# Designing a nanobody against a UPF0033 domain-containing protein

The target is a UPF0033 domain-containing protein from Micrococcales.

Target sequence: MNESPDLDARGLLCPLPVIRLARLARDLPPGSALLVLADDPAAESDIPAWARMRGHEVRLERRGGHTAYTVVLG

Starting nanobody, numbered sequentially along the chain: QLQLVESGGGLVQAGGSLRLSCTASGSARHMGWFRQGPGKEREFVAYIKLVGGSTYYADSVKGRFTISRDNAKNTLYLQMNSLKSEDTAVYYCAARTWNSIDPFDVWGKGTRVTVSS

Predicted complex (target, then binder):
Amino acid sequence: MNESPDLDARGLLCPLPVIRLARLARDLPPGSALLVLADDPAAESDIPAWARMRGHEVRLERRGGHTAYTVVLG
Amino acid sequence: QLQLVESGGGLVQAGGSLRLSCTASGSARHMGWFRQGPGKEREFVAYIKLVGGSTYYADSVKGRFTISRDNAKNTLYLQMNSLKSEDTAVYYCAARTWNSIDPFDVWGKGTRVTVSS
């Protein structure tokens, strides 16, 4: 597997994926692109809501078994 | 435990150049540079991801500083050009280990850069 996510949150349940993403983003500069993997359906609501609140961009790509989130820090 | 050792700091005249090195004892998800000037809070300078090699810079250094990495030697570089007095600081190498949930969890002891007029 050549993919190396910045945060692999598969197997984690609400609210852990978004909490860990927020922690990771804390000291990274605007423009940073982060790949986040999560399989909890709640993350599809939590991560975009968090991104809107913080001024980040997010794109979702649903895959078999999980969703990939590309987050660009604002 | 990952260890980071910086080198290359020194005294340089404004407008000059300096290259910092940071030797790591192993690989990391990403590595970067921070700096702390006299009486100031530590601030982000640049970082580079191991996979893909994407680079990110603070606005204050864009176009003047270049971060790079030699993966075979586990060595991080910061090429600093067009130095200004405002660049005077202790420069710290920092890394995110593969198991870390924090953006930077390992830090070097720092190397001092002094830019004189």

Every structure and every effect on binding described here is inferred by computation, and none is measured.

## Contacts with the target's strand, loops and helix

Problem: The starting design is our reference, the best so far. Its Tyr56 lies against target Gly31 and Ser32 and hydrogen-bonds to the backbone of Ala33, all in a strand. Its Ile101 rests on Arg20 and Arg23 of the target helix. What follows from Tyr56 to Leu with Ile101 to Gln?

Solution: The modelled interface deteriorates sharply, and the mutant cannot be placed reliably on the target. Losing either the aromatic ring or the hydrophobic isoleucine could be responsible.

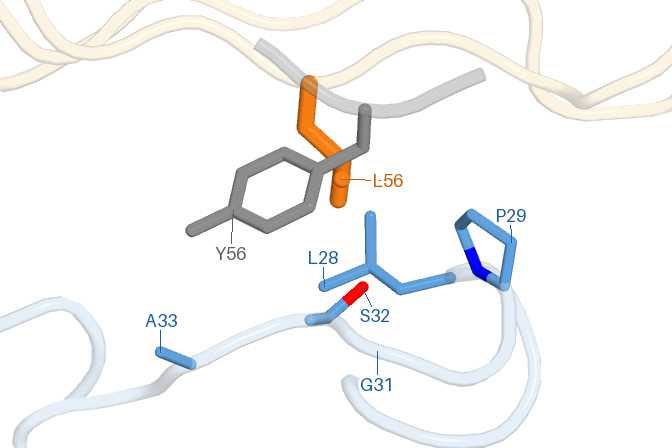
Binder Tyr56 to Leu near target Gly31, Ser32 and Ala33, with the old side chain gray, the new one orange and target residues blue. Each close-up shows one of several predicted models, with close polar atoms joined by dashes; the text follows the consensus of the predictions, so the two can differ.

Problem: Binder Arg29 hydrogen-bonds to the backbone of target Pro5, in a loop, while binder Pro103 sits against target Leu24, Asp27 and Leu28. How does Arg29 to Thr with Pro103 to His fare?

Solution: It is far less likely to bind, by the model, and has no dependable pose. Threonine may be too short to reach the backbone, or histidine too bulky for the end of the helix.

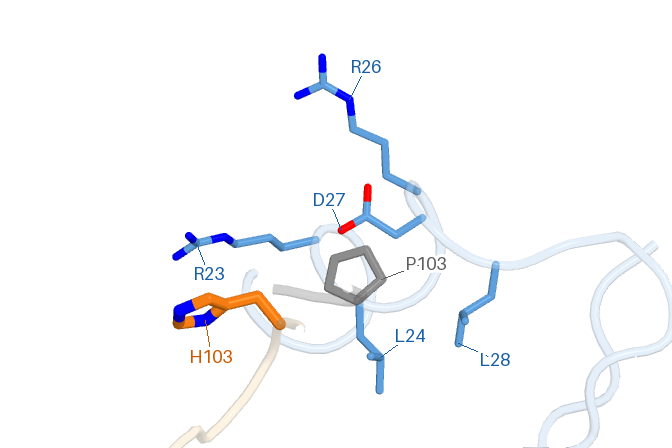
Binder Pro103 to His beside target Leu24, Asp27 and Leu28.

Problem: Binder Asp102 forms salt bridges with Arg23 and Arg26 on the target helix. What does Asp102 to Arg do on its own?

Solution: This mutant underperforms in silico, so the reference stays. The new arginine sits close to target Arg23, and exchanging attraction for repulsion is the likely cost.

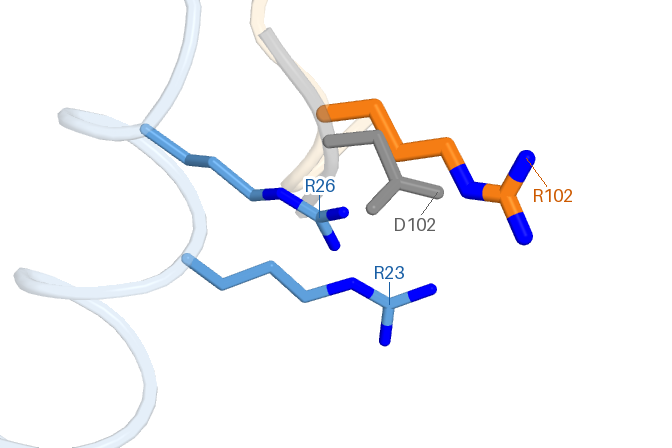
Binder Asp102 to Arg with target Arg23 and Arg26.

Problem: Binder Tyr56 covers the target strand from Gly31 to Ala33, and binder Pro103 meets target Leu24, Asp27 and Leu28. What if we combine Tyr56 to Gln with Pro103 to Ser?

Solution: The pair underperforms heavily in silico, leaving the arrangement of the complex uncertain. Both replacements offer less nonpolar surface to bury, which may matter, but their effects cannot be separated.

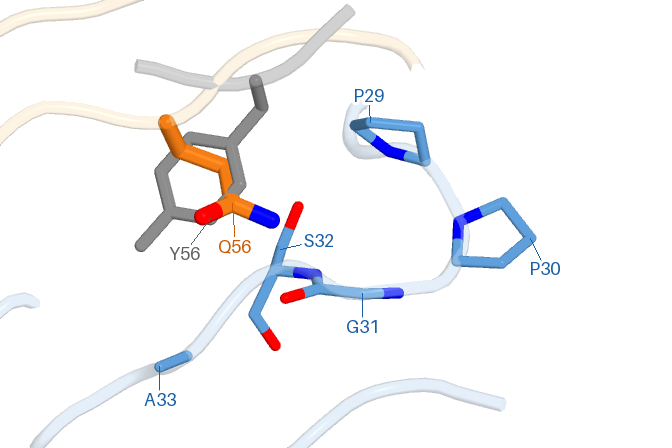
Binder Tyr56 to Gln alongside target Gly31, Ser32 and Ala33.

## Binder positions 56, 96 and 101

Problem: Binder Arg96 hydrogen-bonds to the backbone of target Asp6 and leans on target Leu24. Binder Ile101 lies along target Arg20 and Arg23. What do you expect from Arg96 to His with Ile101 to Asp?

Solution: By the model, binding becomes much less likely, and no clear pose emerges. An acid might pair with the target arginines, but it gives up hydrophobic contact with their carbon chains. Histidine may also lack the reach of the arginine it replaces.

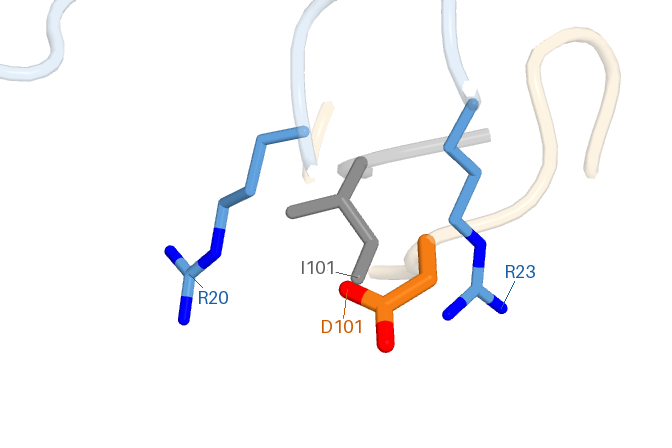
Binder Ile101 to Asp, laid onto the reference pose, with target Arg20 and Arg23.

Problem: Now take Tyr56 to Met with Ile101 to Asp. The binder's tyrosine contacts target Gly31 through Ala33, and its isoleucine contacts target Arg20 and Arg23. How does this mutant compare?

Solution: It underperforms the reference by a wide margin in silico, with no trustworthy contacts to inspect. Flexible methionine may be a poor substitute for a flat ring, although the aspartate could also account for the loss.

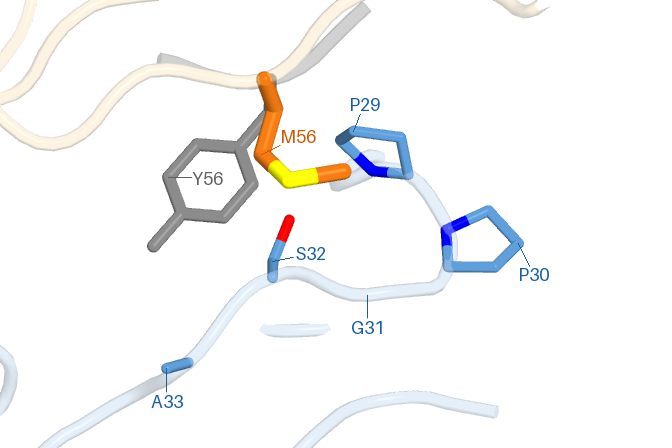
Binder Tyr56 to Met near target Gly31, Ser32 and Ala33.

Problem: Binder Tyr56 lies on the target strand, while binder Arg96 spans target Asp6 and Leu24. Where do Tyr56 to His and Arg96 to Glu take us?

Solution: The modelled interface deteriorates greatly, and the binder's position is unresolved. Glutamate cannot donate arginine's hydrogen bond and may be repelled by target Asp6. The histidine's own effect is unknown.

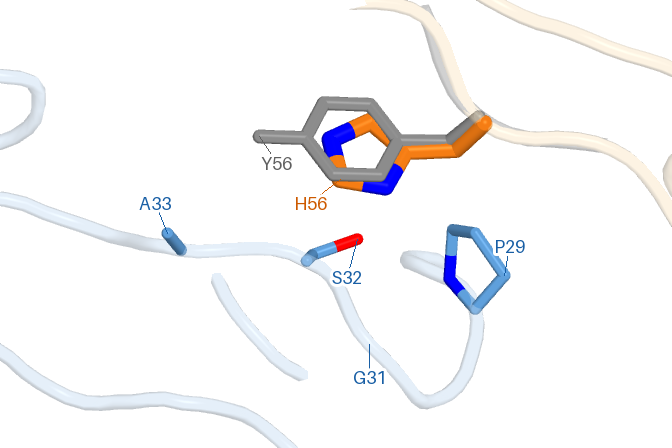
Binder Tyr56 to His, superimposed on the reference pose, with target Gly31, Ser32 and Ala33.

## Target Leu28 and the neighbouring strand

Problem: Target Leu28, in the loop after the helix, is contacted by binder Phe104 and only grazed by binder His30. What happens with His30 to Phe and Phe104 to Tyr?

Solution: The mutant is much less likely to bind, by the model, which finds no convincing placement. A larger ring and an added hydroxyl might crowd the leucine, or the hydroxyl might be buried without a partner.

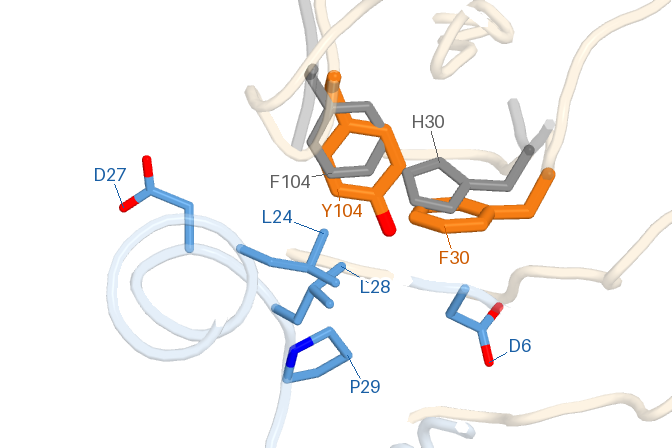
Binder His30 to Phe and Phe104 to Tyr around target Asp27, Leu28 and Pro29.

Problem: Consider Tyr56 to Glu with Pro103 to Tyr. The binder loses a ring at target Gly31 through Ala33 and gains an aromatic group where proline meets target Leu24, Asp27 and Leu28. What is the net effect?

Solution: The modelled interface deteriorates severely, and the new contacts cannot be assigned. Charge against the strand and bulk against the helix are both plausible causes.

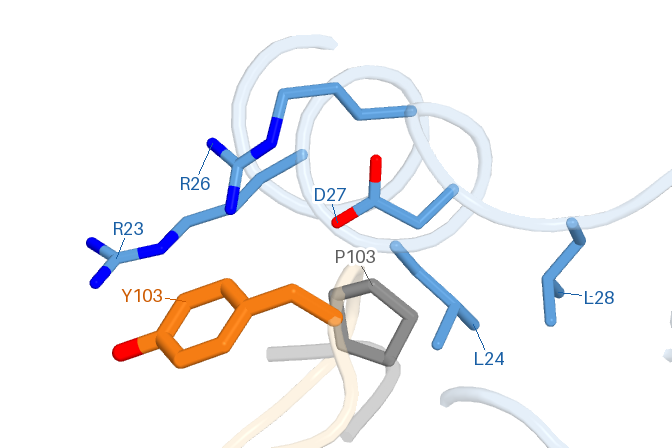
Binder Pro103 to Tyr, overlaid on the reference pose, with target Leu24, Asp27 and Leu28.

Problem: Tyr56 to Phe removes only the hydroxyl from the binder's ring on the target strand. It comes with Phe104 to Lys, at the binder's contact with target Leu28. How do they do together?

Solution: They underperform greatly in silico and yield no reliable complex. Charged lysine is probably a poor neighbour for leucine, so we cannot conclude that the tyrosine hydroxyl is essential.

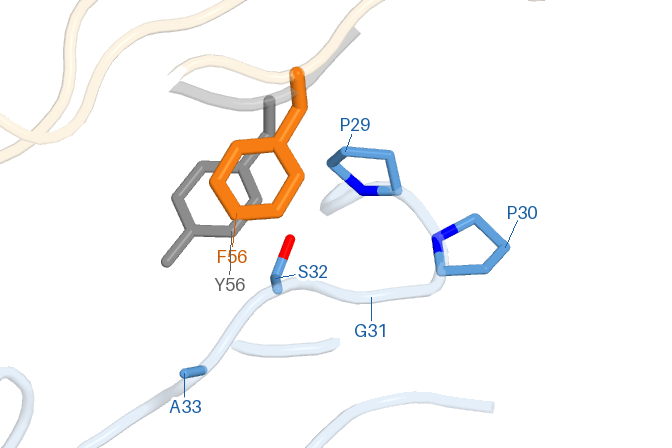
Binder Tyr56 to Phe beside target Gly31, Ser32 and Ala33.

Problem: What about Tyr56 to Leu alone? It replaces the binder residue that rests on target Gly31 and Ser32 and hydrogen-bonds to Ala33.

Solution: This single edit makes binding far less likely, by the model, and the pose becomes uncertain. Here the loss belongs to position 56. Hydrophobicity alone seems insufficient, perhaps because branched leucine cannot lie flat over a glycine as a ring can.

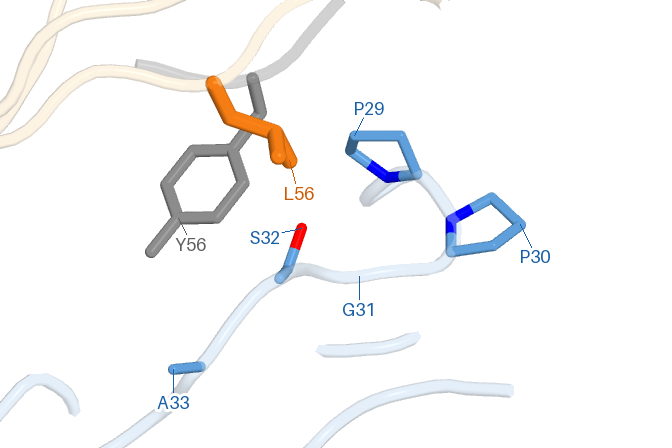
Binder Tyr56 to Leu with target Pro29 through Ala33.

## The face of the target helix

Problem: Binder Ile101 touches target Arg20 and Arg23. What does the larger, aromatic side chain of Ile101 to Tyr bring?

Solution: The mutant performs about the same in silico, and the reference keeps isoleucine. Tyrosine retains target Arg20 but exchanges Arg23 for Leu7, apparently an even trade.

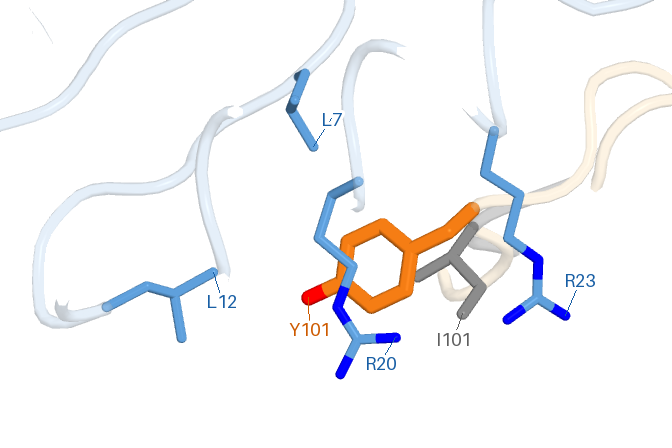
Binder Ile101 to Tyr among target Leu7, Leu12, Arg20 and Arg23.

Problem: Binder Pro103 fits against target Leu24, Asp27 and Leu28. What happens when Pro103 to Ala reduces its ring to a methyl group?

Solution: The modelled interface improves, and this mutant becomes the reference. Alanine still touches target Asp27 and Leu28 but no longer Leu24, so the contacts alone do not explain the gain. A smaller side chain or a freer backbone may let the binder loop settle more comfortably.

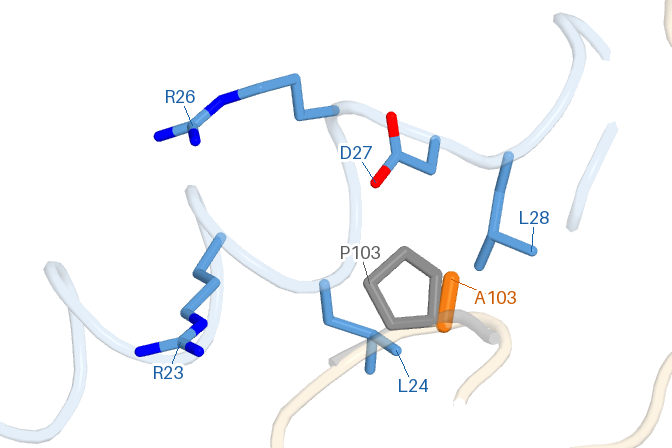
Binder Pro103 to Ala next to target Leu24, Asp27 and Leu28.

Problem: The reference now carries Ala103 against target Asp27 and Leu28. How does that site respond to Ala103 to Phe?

Solution: The mutant underperforms dramatically in silico, with no well-defined pose. The site probably has little room. That would fit the earlier histidine and tyrosine mutants at this position, though each carried a second edit.

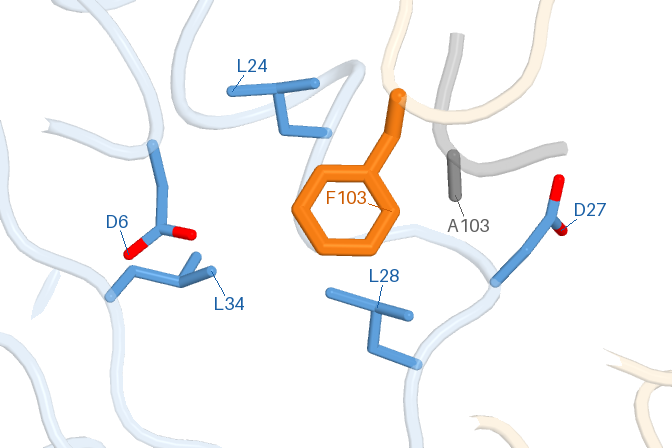
Binder Ala103 to Phe with target Leu24, Asp27, Leu28 and Leu34.

## The target strand and nearby loops

Problem: Binder Tyr47 lies against target Leu28 and Pro29 and hydrogen-bonds to Ser32. Binder Val51 touches target Ser4. What comes of Tyr47 to Val with Val51 to Leu?

Solution: Binding is far less likely, by the model, and the nanobody has no settled position. Valine lacks tyrosine's reach and hydroxyl, a plausible cause, but a contribution from the leucine cannot be excluded.

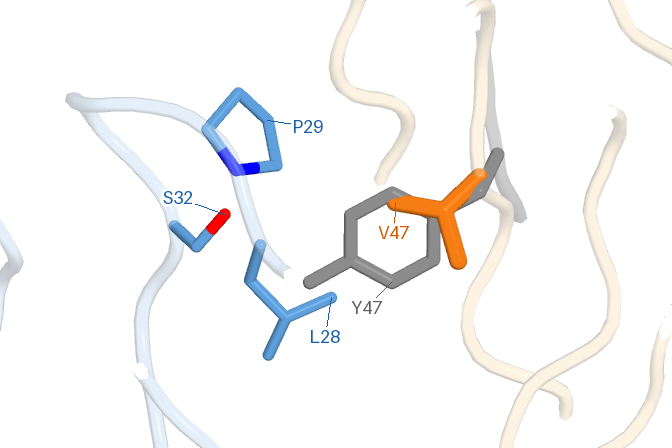
Binder Tyr47 to Val near target Leu28, Pro29 and Ser32.

Problem: With Ala103 in the binder, Tyr56 still contacts target Gly31 and Ser32 and bonds to the Ala33 backbone. What does Tyr56 to Leu do in this setting?

Solution: The modelled interface again deteriorates steeply, without a credible pose. The preference for tyrosine over leucine holds with either proline or alanine at binder position 103, suggesting that the strand contact matters in its own right.

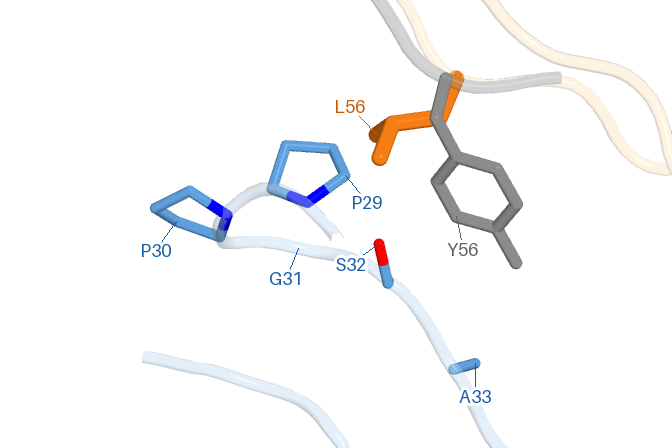
Binder Tyr56 to Leu alongside target Gly31, Ser32 and Ala33.

## The binder's CDR3 loop

Problem: Binder Ile101 meets target Arg20 and Arg23, and binder Ala103 meets target Asp27 and Leu28. How would you judge Ile101 to Glu with Ala103 to Val?

Solution: In silico, it underperforms by a long way, and its contacts are unresolved. As in the aspartate mutants, an acid near the arginines does not ensure a gain. Branched valine may also be too large for the alanine's site.

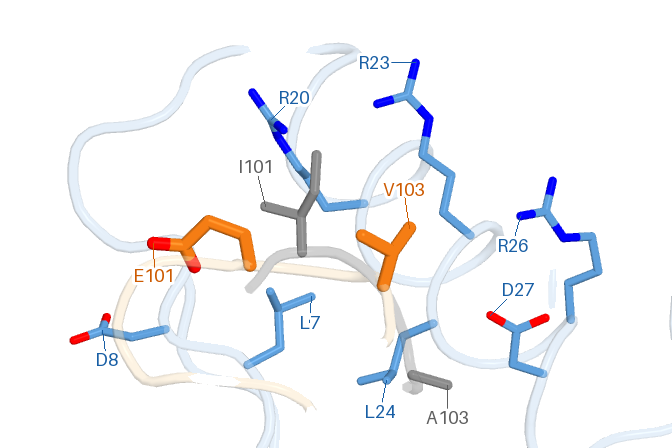
Binder Ile101 to Glu and Ala103 to Val along target Arg20, Arg23, Leu24 and Asp27.

Problem: Binder Arg96 bonds to the backbone of target Asp6 and touches Leu24, whereas binder Ser100 has no persistent contact with the target. What do the conservative edits Arg96 to Lys and Ser100 to Thr produce?

Solution: The mutant is far less likely to bind, by the model, and cannot be positioned with confidence. Positive charge alone may not replace arginine's broad, hydrogen-bonding guanidinium group. Alternatively, threonine may alter the loop's shape.

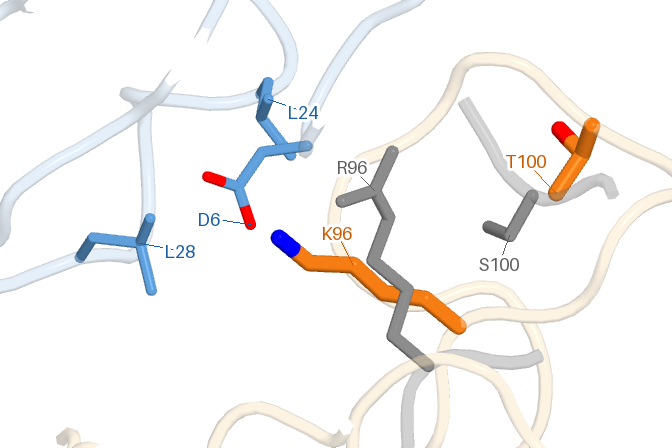
Binder Arg96 to Lys and Ser100 to Thr with target Asp6, Leu24 and Leu28.

Problem: In the current reference, binder Asp102 forms a salt bridge with target Arg23, and binder Phe104 rests on target Leu28. What results from Asp102 to Arg with Phe104 to Trp?

Solution: This mutant outperforms the reference in silico, and both edits are carried forward. Tryptophan lies against target Asp27 and Leu28 and hydrogen-bonds to the Asp27 backbone, while the new arginine sits near the like charge of target Arg26. The tryptophan may outweigh an electrostatic cost, since the arginine alone underperformed in the starting design. Neither edit is tested singly alongside Ala103, however, so the credit belongs to the pair.

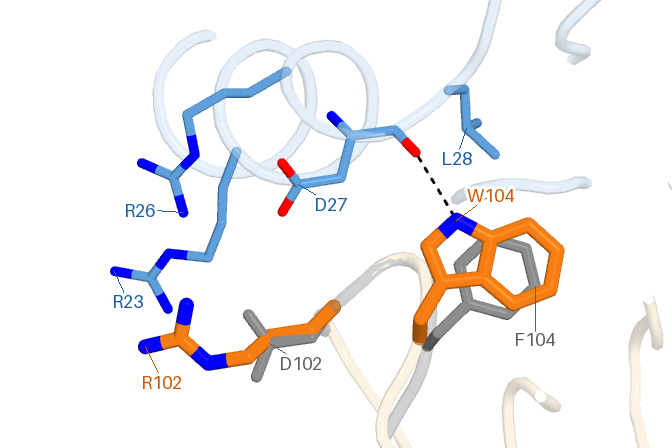
Binder Asp102 to Arg and Phe104 to Trp with target Arg23, Arg26, Asp27 and Leu28.

## The whole interface

The best design overall combines Asp102 to Arg, Pro103 to Ala and Phe104 to Trp. It far outperforms the starting design in silico, and its interface is predicted with moderate confidence.

Final sequence: QLQLVESGGGLVQAGGSLRLSCTASGSARHMGWFRQGPGKEREFVAYIKLVGGSTYYADSVKGRFTISRDNAKNTLYLQMNSLKSEDTAVYYCAARTWNSIRAWDVWGKGTRVTVSS

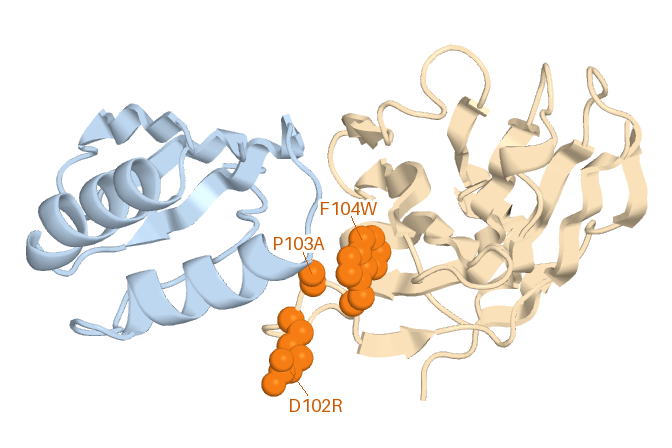
The final complex, with the target pale blue, the binder pale orange and the side chains that differ from the start as orange spheres.

What does this target want from a binder? Along its strand and the preceding loop, the predictions favor keeping the binder's aromatic residues. Tyr56 has the clearest support and still covers target Gly31 and Ser32 in the final design, although its hydrogen bond to Ala33 is absent there. Binder Tyr47 links target Leu28, Pro29 and Ser32, with untested binder Phe44 also on Pro29.

Near the target's N-terminus, the modelled interface uses long, basic hydrogen-bond donors. Binder Arg29 and Arg96 reach the backbone of target Pro5 and Asp6, respectively, though they are tested only in paired edits. Binder Lys49, never varied, forms a salt bridge with target Asp6.

Along the helix, the predictions favor a side chain with ample nonpolar surface at binder position 101, either isoleucine or tyrosine, and a small alanine at 103. They also favor tryptophan at 104, together with arginine at 102, to cover target Leu28 and bond to the backbone beside it.

The predictions argue most directly against leucine at binder position 56, a bulky ring at 103, and reversing the charge at 102 alone in the starting design. On the weaker evidence of paired edits, they also disfavor acids at 96 or 101, valine at 47 and lysine at 104.